# Designing a nanobody against an Eimeriidae acyl-CoA-binding protein

The target, an acyl-CoA-binding protein from Eimeriidae: MLSEFEKAVEFVRKPVDGHSPSTAQKLRFYGLYKQATVGDNETPEPSFYQLEAKQKWKAWADFKGMDKEAAQQEYIKELDKSTPNWREHTQ

The starting binder, a 115-residue nanobody: QVQLQESGGGLVQPGGSLRLSCAASGSPIGSYKNGWYRQPPGKQREWVATISESGRTLYADSVKGRFAISRDNAKNTVYLQMNDLKPEDTAVYYCNANRGDVKSWGQGTQVTVSS

Backbone model:
Amino acid sequence: MLSEFEKAVEFVRKPVDGHSPSTAQKLRFYGLYKQATVGDNETPEPSFYQLEAKQKWKAWADFKGMDKEAAQQEYIKELDKSTPNWREHTQ
Amino acid sequence: QVQLQESGGGLVQPGGSLRLSCAASGSPIGSYKNGWYRQPPGKQREWVATISESGRTLYADSVKGRFAISRDNAKNTVYLQMNDLKPEDTAVYYCNANRGDVKSWGQGTQVTVSS
Repeated sequence: MLSEFEKAVEFVRKPVDGHSPSTAQKLRFYGLYKQATVGDNETPEPSFYQLEAKQKWKAWADFKGMDKEAAQQEYIKELDKSTPNWREHTQ
Repeated sequence: QVQLQESGGGLVQPGGSLRLSCAASGSPIGSYKNGWYRQPPGKQREWVATISESGRTLYADSVKGRFAISRDNAKNTVYLQMNDLKPEDTAVYYCNANRGDVKSWGQGTQVTVSS
């Protein structure tokens, strides 16, 4: 049995046609996912020339302090806003 | 072990303001991440705001621009300033303190926004 959060993650990973997130949305989902599953970002910041890695690192680090359960709720709220009917595709 | 007690709740009209306090004892509050959560009638507890050990703040979208979390380490107290209150903000408000695997909660304070 998948939780509501796990269903949301599965949908974001394998979106149906017409539900493609922007680069900014992808980073926000990534950051919330890491905060929800791992917690605070305690990893070293990537080198300045590793631009994509720094973007992902910052997207996660921006949520430092947020409780894992809160991050799950915020992940679902973000998906609800971007794709209001997403649950129709996971049942 | 840190113990937390909320205060400052009450009945307020829409558009009004309240300041909630979360007084800590037993440990310095500044060594913890601190959060405010709320439980509306008949609903699950939901996250409202966080202040990190370093003082970085985060807010739920529904309260951003209206609520402000702060911490006074000398008074060992975390605050939630709530402005422009709406009926949807009616809930029991809880503070917490989180450090590593340790999490403590207060008993809650009722906020009711009604005309």

The site centred on the target's Lys64–Asp67 loop, its flanking helices and nearby Asp40. Residues are numbered sequentially along each chain, without an antibody numbering scheme. All structures and binding effects here were computed, and none was measured.

At the start, the binder's Lys33 (CDR1) formed a salt bridge with target Asp40, and Lys103 (CDR3) formed one with Asp67. In CDR2, Arg56 paired with target Asp62, and Leu58 rested against Phe63 and Met66. The framework also took part, with Trp47 lying against target Met66, Ala70 and Glu74. Each mutant was compared with its parent, the best design up to that point.

## 1. Leu58 to Phe, Asn98 to Gln

This mutant was predicted to gain affinity for the target. Binder Leu58 had touched target Phe63 and Met66, and the broader Phe ring covered Lys64 and Gly65 as well. In CDR3, Asn98 had only grazed target Asp67, whereas the longer Gln hydrogen-bonded to it. Either change could have helped, and both were carried forward.

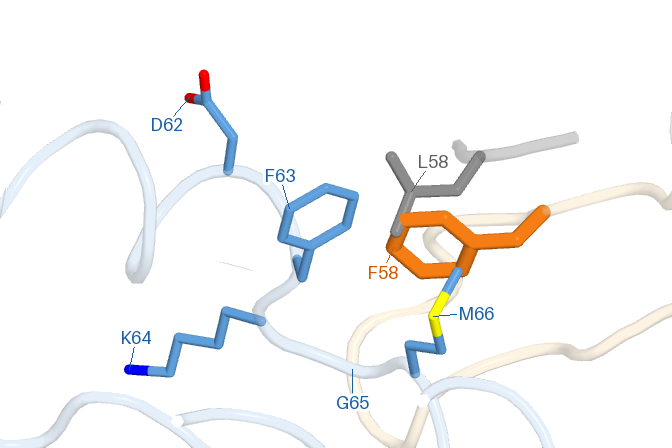
Leu58 to Phe beside target Asp62–Met66, with the old side chain gray, the new one orange and target residues blue. Here and below, any dashes link polar atoms that lie close in one sampled model; the discussion ignores those that don't recur across predictions.

## 2. Lys33 to His, Phe58 to Tyr

Computed binding was far weaker, and the mutant could not be placed reliably on the target. His is shorter than Lys and mostly neutral, so it probably could not maintain the salt bridge to target Asp40. Tyr added a hydroxyl to the ring covering the target loop. Neither change could be blamed alone.

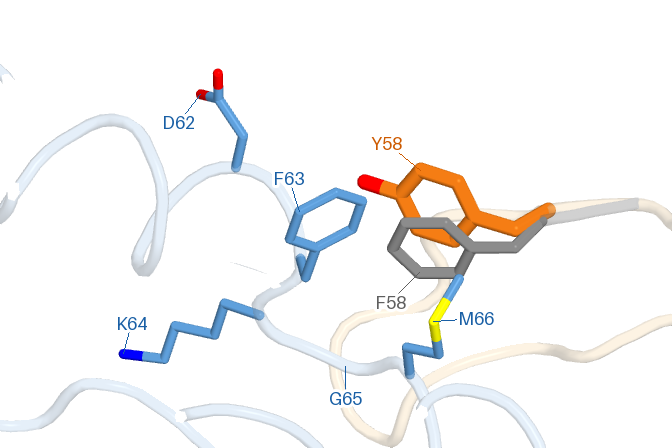
Phe58 to Tyr, laid onto the parent's pose, beside target Asp62–Met66.

## 3. Lys33 to His, Ser52 to Glu

By the model's reckoning, this mutant was a much weaker binder than the parent, with no dependable binding arrangement. Besides removing the Lys that paired with target Asp40, it replaced the small CDR2 Ser against target Gly65 with a larger acid. Nearby target Asp40 and Asp67 may have repelled it.

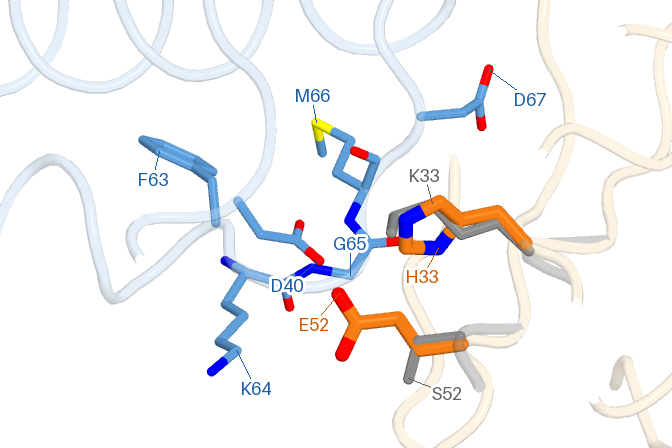
Lys33 to His and Ser52 to Glu, laid onto the parent's pose, near target Asp40 and Phe63–Asp67.

## 4. Lys33 to Val, Glu53 to Arg

Predicted affinity fell sharply, and the docking was uncertain. Binder Glu53 (CDR2) had sat near the like charge of target Asp40, so Arg might have suited that spot. Val33, however, could not form a salt bridge, and a positive charge at 53 apparently did not substitute for one at 33.

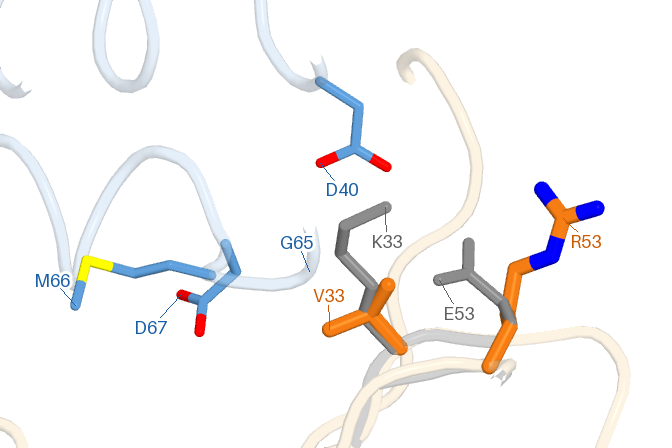
Lys33 to Val and Glu53 to Arg, laid onto the parent's pose, near target Asp40 and Gly65–Asp67.

## 5. Lys33 to Arg

After this change, the binder was expected to bind tighter. Arg kept the salt bridge to target Asp40 and added hydrogen bonds to the backbone of Gly65 and Met66. Its guanidinium group offers hydrogen-bond donors across a broad plane, which probably let it hold the acid and the loop together. Although binder Asp101 lost a salt bridge to target Lys68, this mutant became the parent.

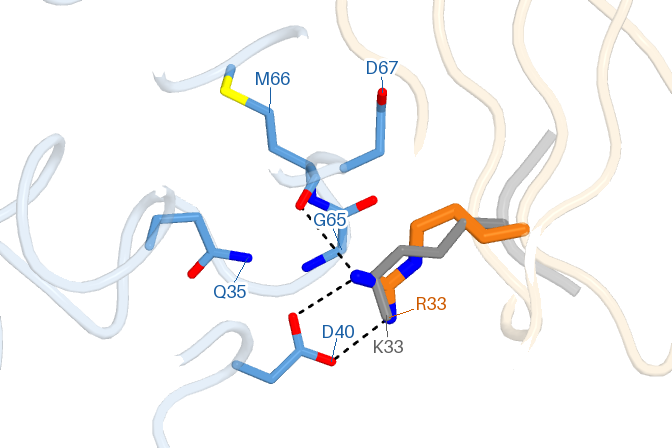
Lys33 to Arg among target Gln35, Asp40 and Gly65–Asp67.

## 6. Ser52 to Lys, Phe58 to Gln

With these changes, the complex was predicted to form far less readily, and its geometry was unclear. Lys may have been too long for the place Ser occupied against target Gly65. Gln replaced the aromatic cover over target Phe63–Met66 with a polar amide, another plausible cost.

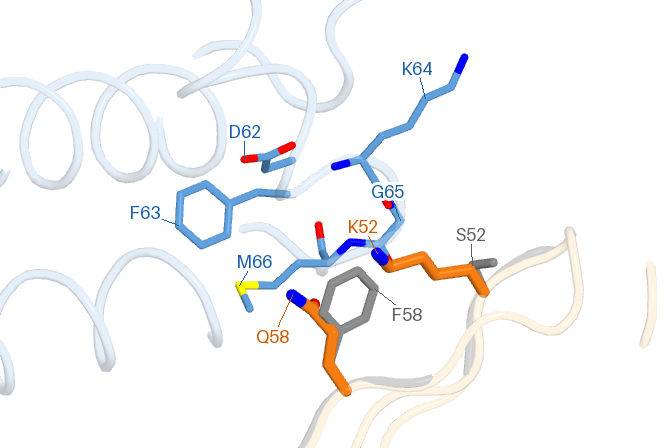
Ser52 to Lys and Phe58 to Gln, laid onto the parent's pose, beside target Asp62–Met66.

## 7. Ser52 to Thr, Phe58 to Tyr

This mutant was predicted to lose much of its affinity, and no trustworthy complex emerged. It added only a methyl group beside target Gly65 and a hydroxyl on the ring against the loop. That suggested a close fit at one or both positions. Tyr58 had also appeared in mutant 2, but was never tested alone.

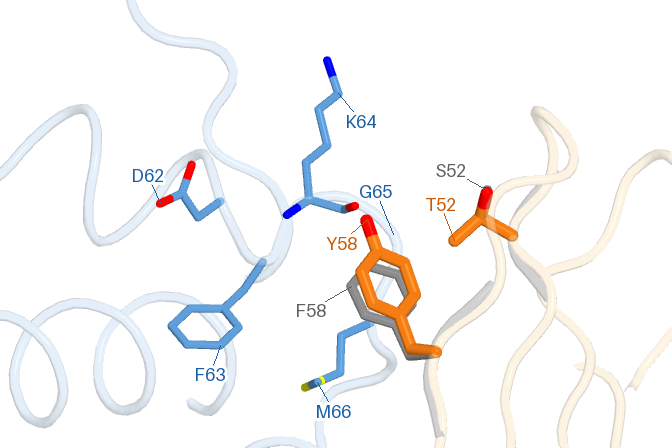
Ser52 to Thr and Phe58 to Tyr, laid onto the parent's pose, beside target Asp62–Met66.

## 8. Arg56 to His, Phe58 to Val

The computation gave far weaker binding. Binder Arg56 had hydrogen-bonded to the backbone of target Asp62 and Lys64, while His reached only Lys64. Val58 retained only the Met66 contact, and binder Arg33 lost its hydrogen bonds to the loop backbone. New salt bridges from the framework to target Lys77 and Arg28 apparently could not offset the looser hold on the loop.

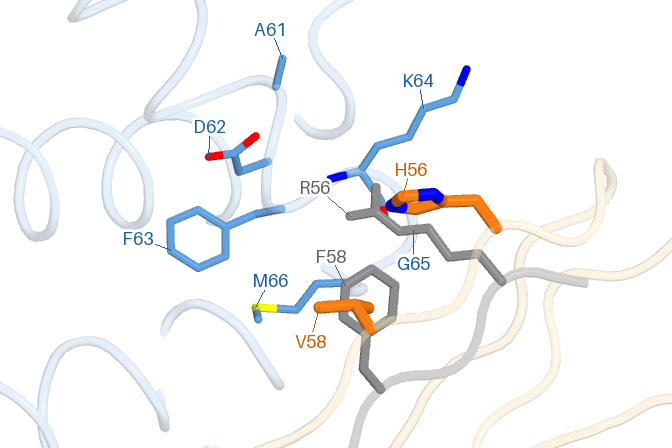
Arg56 to His and Phe58 to Val beside target Ala61–Met66.

## 9. Thr57 to Leu, Phe58 to Leu

The model rated this mutant a weaker binder than the parent. Binder position 57 made no lasting target contact with either side chain. Leu58 touched target Gly65 and Met66 but gave up Phe63 and Lys64, and binder Arg33 lost its hydrogen bond to the Met66 backbone. Losing the ring was the likelier cause, though it was not isolated.

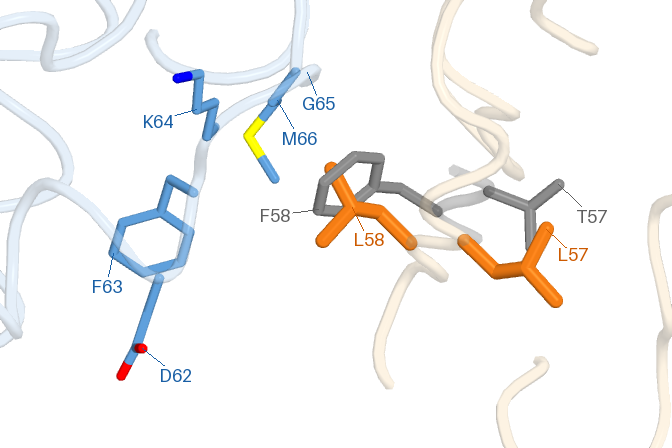
Thr57 to Leu and Phe58 to Leu beside target Asp62–Met66.

## 10. Arg33 to Tyr, Lys103 to Leu

Predicted affinity dropped steeply, and the binder had no clear placement. The changes removed the positive partners of target Asp40 and of Glu69, with which binder Lys103 paired in the parent. Neither Tyr nor Leu could supply the charge that this acidic surface seemed to favor.

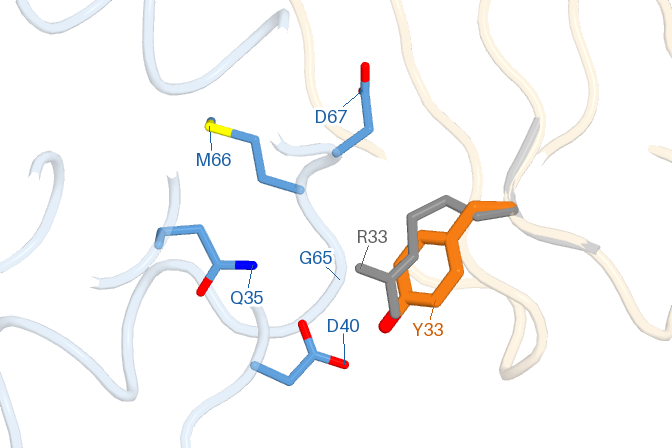
Arg33 to Tyr, laid onto the parent's pose, among target Gln35, Asp40 and Gly65–Asp67.

## 11. Arg56 to Thr, Asp101 to Glu

After these changes, the binder was expected to bind about as before. Thr56 gave up the hydrogen bonds to the backbone of target Asp62 and Lys64, and merely brushed Lys64. Neither acid at CDR3 position 101 held a consistent target contact. The contacts did not explain why the loss was tolerated, and the parent was retained.

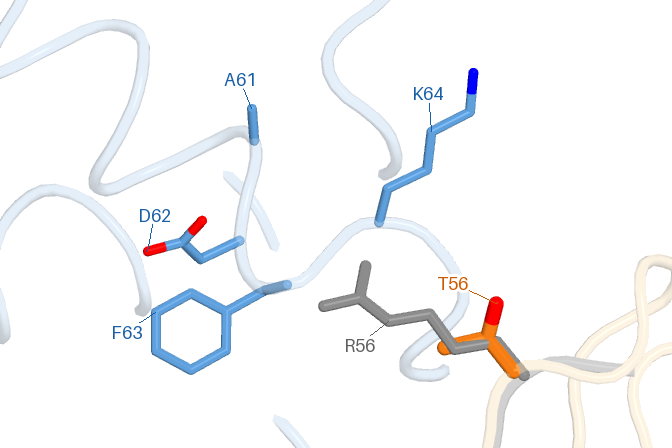
Arg56 to Thr beside target Ala61–Lys64.

## 12. Arg56 to Asn

The complex was predicted to form much less readily. Like Thr, Asn only skimmed target Lys64, but here binder Arg33 also lost its hydrogen bond to the Met66 backbone. That disturbance may have mattered. Given mutant 11, losing Arg56's own hydrogen bonds could not readily explain so large a drop.

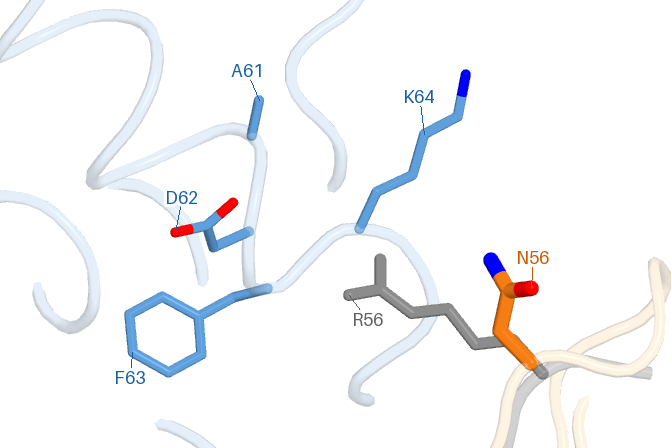
Arg56 to Asn beside target Ala61–Lys64.

## 13. Arg33 to Trp, Lys103 to Asp

A large loss of affinity was predicted, with no convincing bound structure. Trp put a bulky neutral ring where Arg had joined target Asp40 to the loop backbone. Asp103 reversed the charge facing target Glu69, probably turning attraction into repulsion. Either could have disrupted the interface.

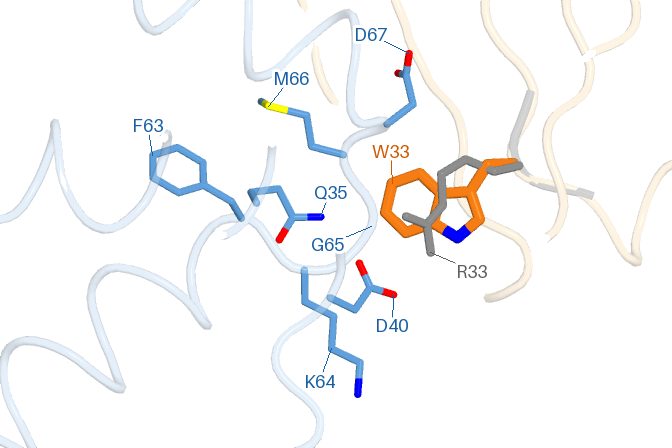
Arg33 to Trp, laid onto the parent's pose, among target Gln35, Asp40 and Phe63–Asp67.

## 14. Phe58 to Trp

Computed binding was weaker for this single change. Trp still lay against target Phe63, Gly65 and Met66, but no longer met Lys64. A larger aromatic group thus reached less of the loop, suggesting that ring shape mattered more than bulk.

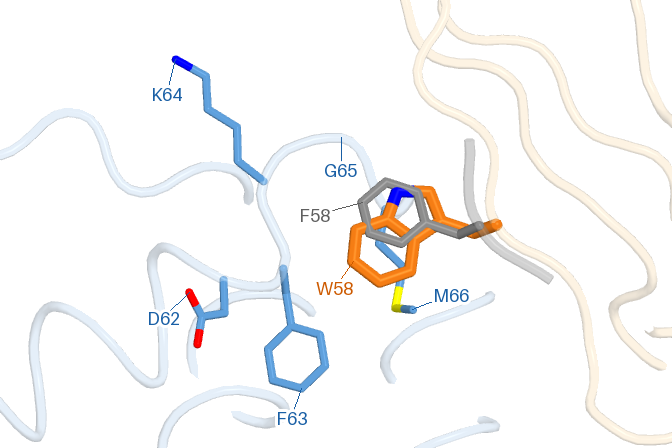
Phe58 to Trp beside target Asp62–Met66.

## 15. Asp101 to Asn

By the model's reckoning, this mutant was about as good a binder as the parent. Neither side chain engaged the target consistently, so removing the charge probably cost little. The change was not carried forward.

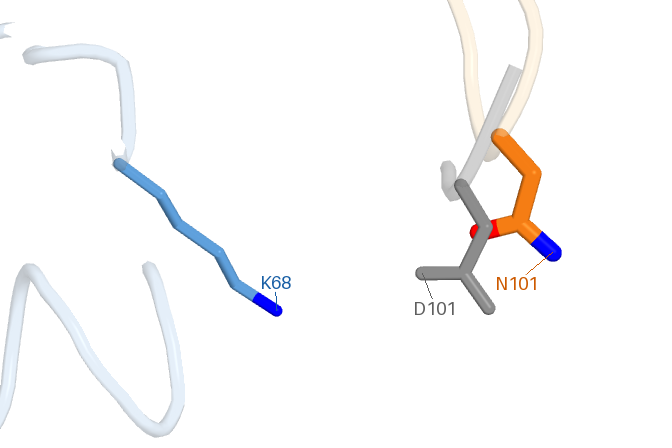
Asp101 to Asn, shown with target Lys68.

## 16. Thr50 to Val, Gly100 to Asn

Predicted affinity went up. In CDR2, Val gave up Thr's hydrogen bond to target Asp67 and made light contact with Gly65, Met66, Asp67 and Ala70. CDR3 position 100 had no stable target contact before or after. Elsewhere, binder Trp47 gained contact with target Gln73 and a hydrogen bond to Glu74, and binder Asp101 regained its salt bridge to Lys68.

The benefit may therefore have been indirect, through a better seating of the nanobody. Neither change was tested alone, and both entered the new parent.

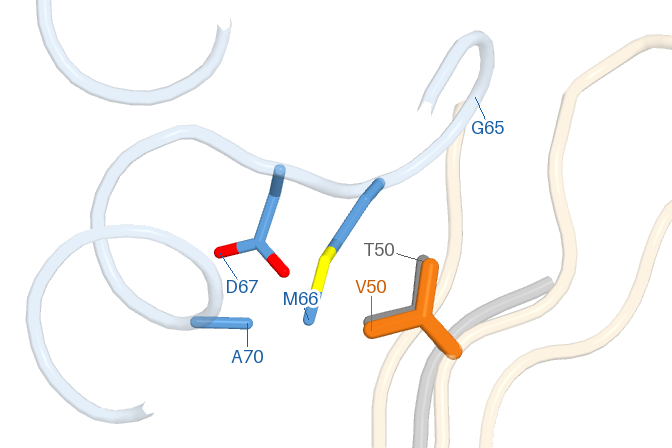
Thr50 to Val beside target Gly65–Asp67 and Ala70.

## 17. Phe58 to Met

After this change, the binder was expected to bind more loosely. Met kept contact with target Phe63 and Met66 but lost Lys64 and Gly65, and binder Arg33 lost its hydrogen bond to the Met66 backbone. A flexible hydrophobic chain seemed to support the loop less well than a flat ring.

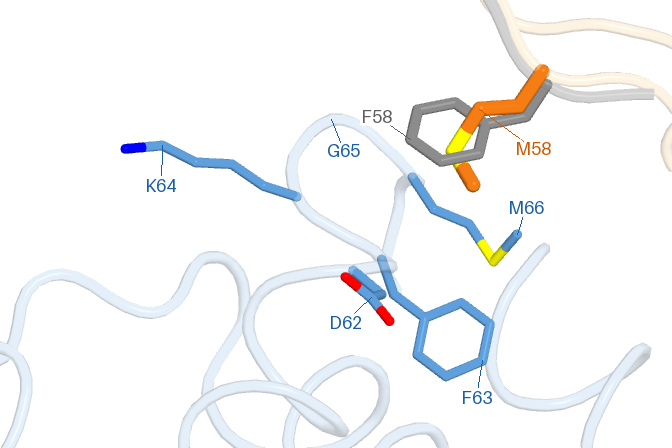
Phe58 to Met beside target Asp62–Met66.

## 18. Arg56 to Gly, Phe58 to Leu

The complex was predicted to form far less readily, and its arrangement was unresolved. Gly removed the side chain that bonded to the backbone of target Asp62 and Lys64, and may have made CDR2 more flexible. Leu removed the ring covering Phe63–Met66. Together they probably left too little grip on that stretch.

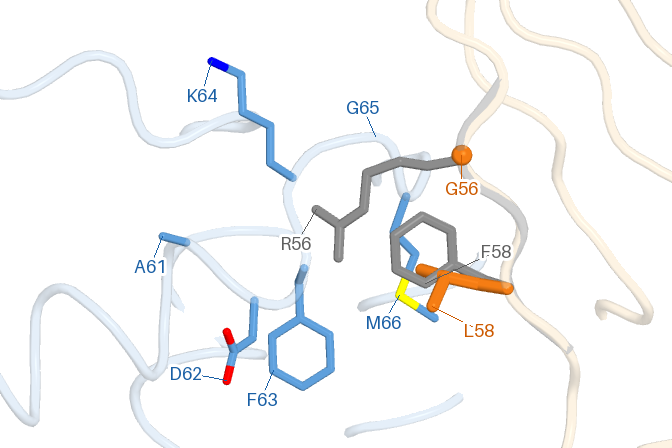
Arg56 to Gly and Phe58 to Leu, laid onto the parent's pose, beside target Ala61–Met66.

## The best design

Mutant 16 was the best overall, with a confidently modelled interface and far better predicted binding than the start. It carried Lys33 to Arg, Thr50 to Val, Leu58 to Phe, Asn98 to Gln and Gly100 to Asn.

Its sequence: QVQLQESGGGLVQPGGSLRLSCAASGSPIGSYRNGWYRQPPGKQREWVAVISESGRTFYADSVKGRFAISRDNAKNTVYLQMNDLKPEDTAVYYCNAQRNDVKSWGQGTQVTVSS

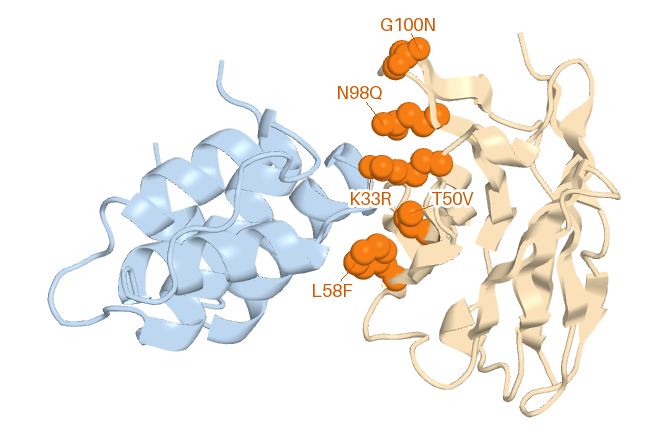
The final complex, with the target pale blue, the binder pale orange and side chains that differ from the start as orange spheres.

## What this target wants from a binder

The predictions favored a close hold on target Phe63–Asp67, chiefly through two binder positions. At 33 they favored Arg, which paired with target Asp40 while bonding to the loop backbone. Every mutant lacking a positive charge there fared far worse, though each carried a second change. At 58 they favored Phe, which did better than Trp or Met in single changes.

Around these, the favored binder kept a small Ser52 against target Gly65, Arg56 along the backbone of Asp62 and Lys64, and Lys103 facing Glu69. Val50 and Asn100 were favored as a pair, and position 101 tolerated Asn. Framework Tyr37, Arg45, Trp47 and Asp61 engaged the target from Met66 to Lys81, but were never varied.

The predictions argued against neutral residues at binder position 33, replacements for Phe58, and Asn at 56. On the weaker evidence of paired changes, they also discouraged enlarging Ser52 or removing the positive charge at 103.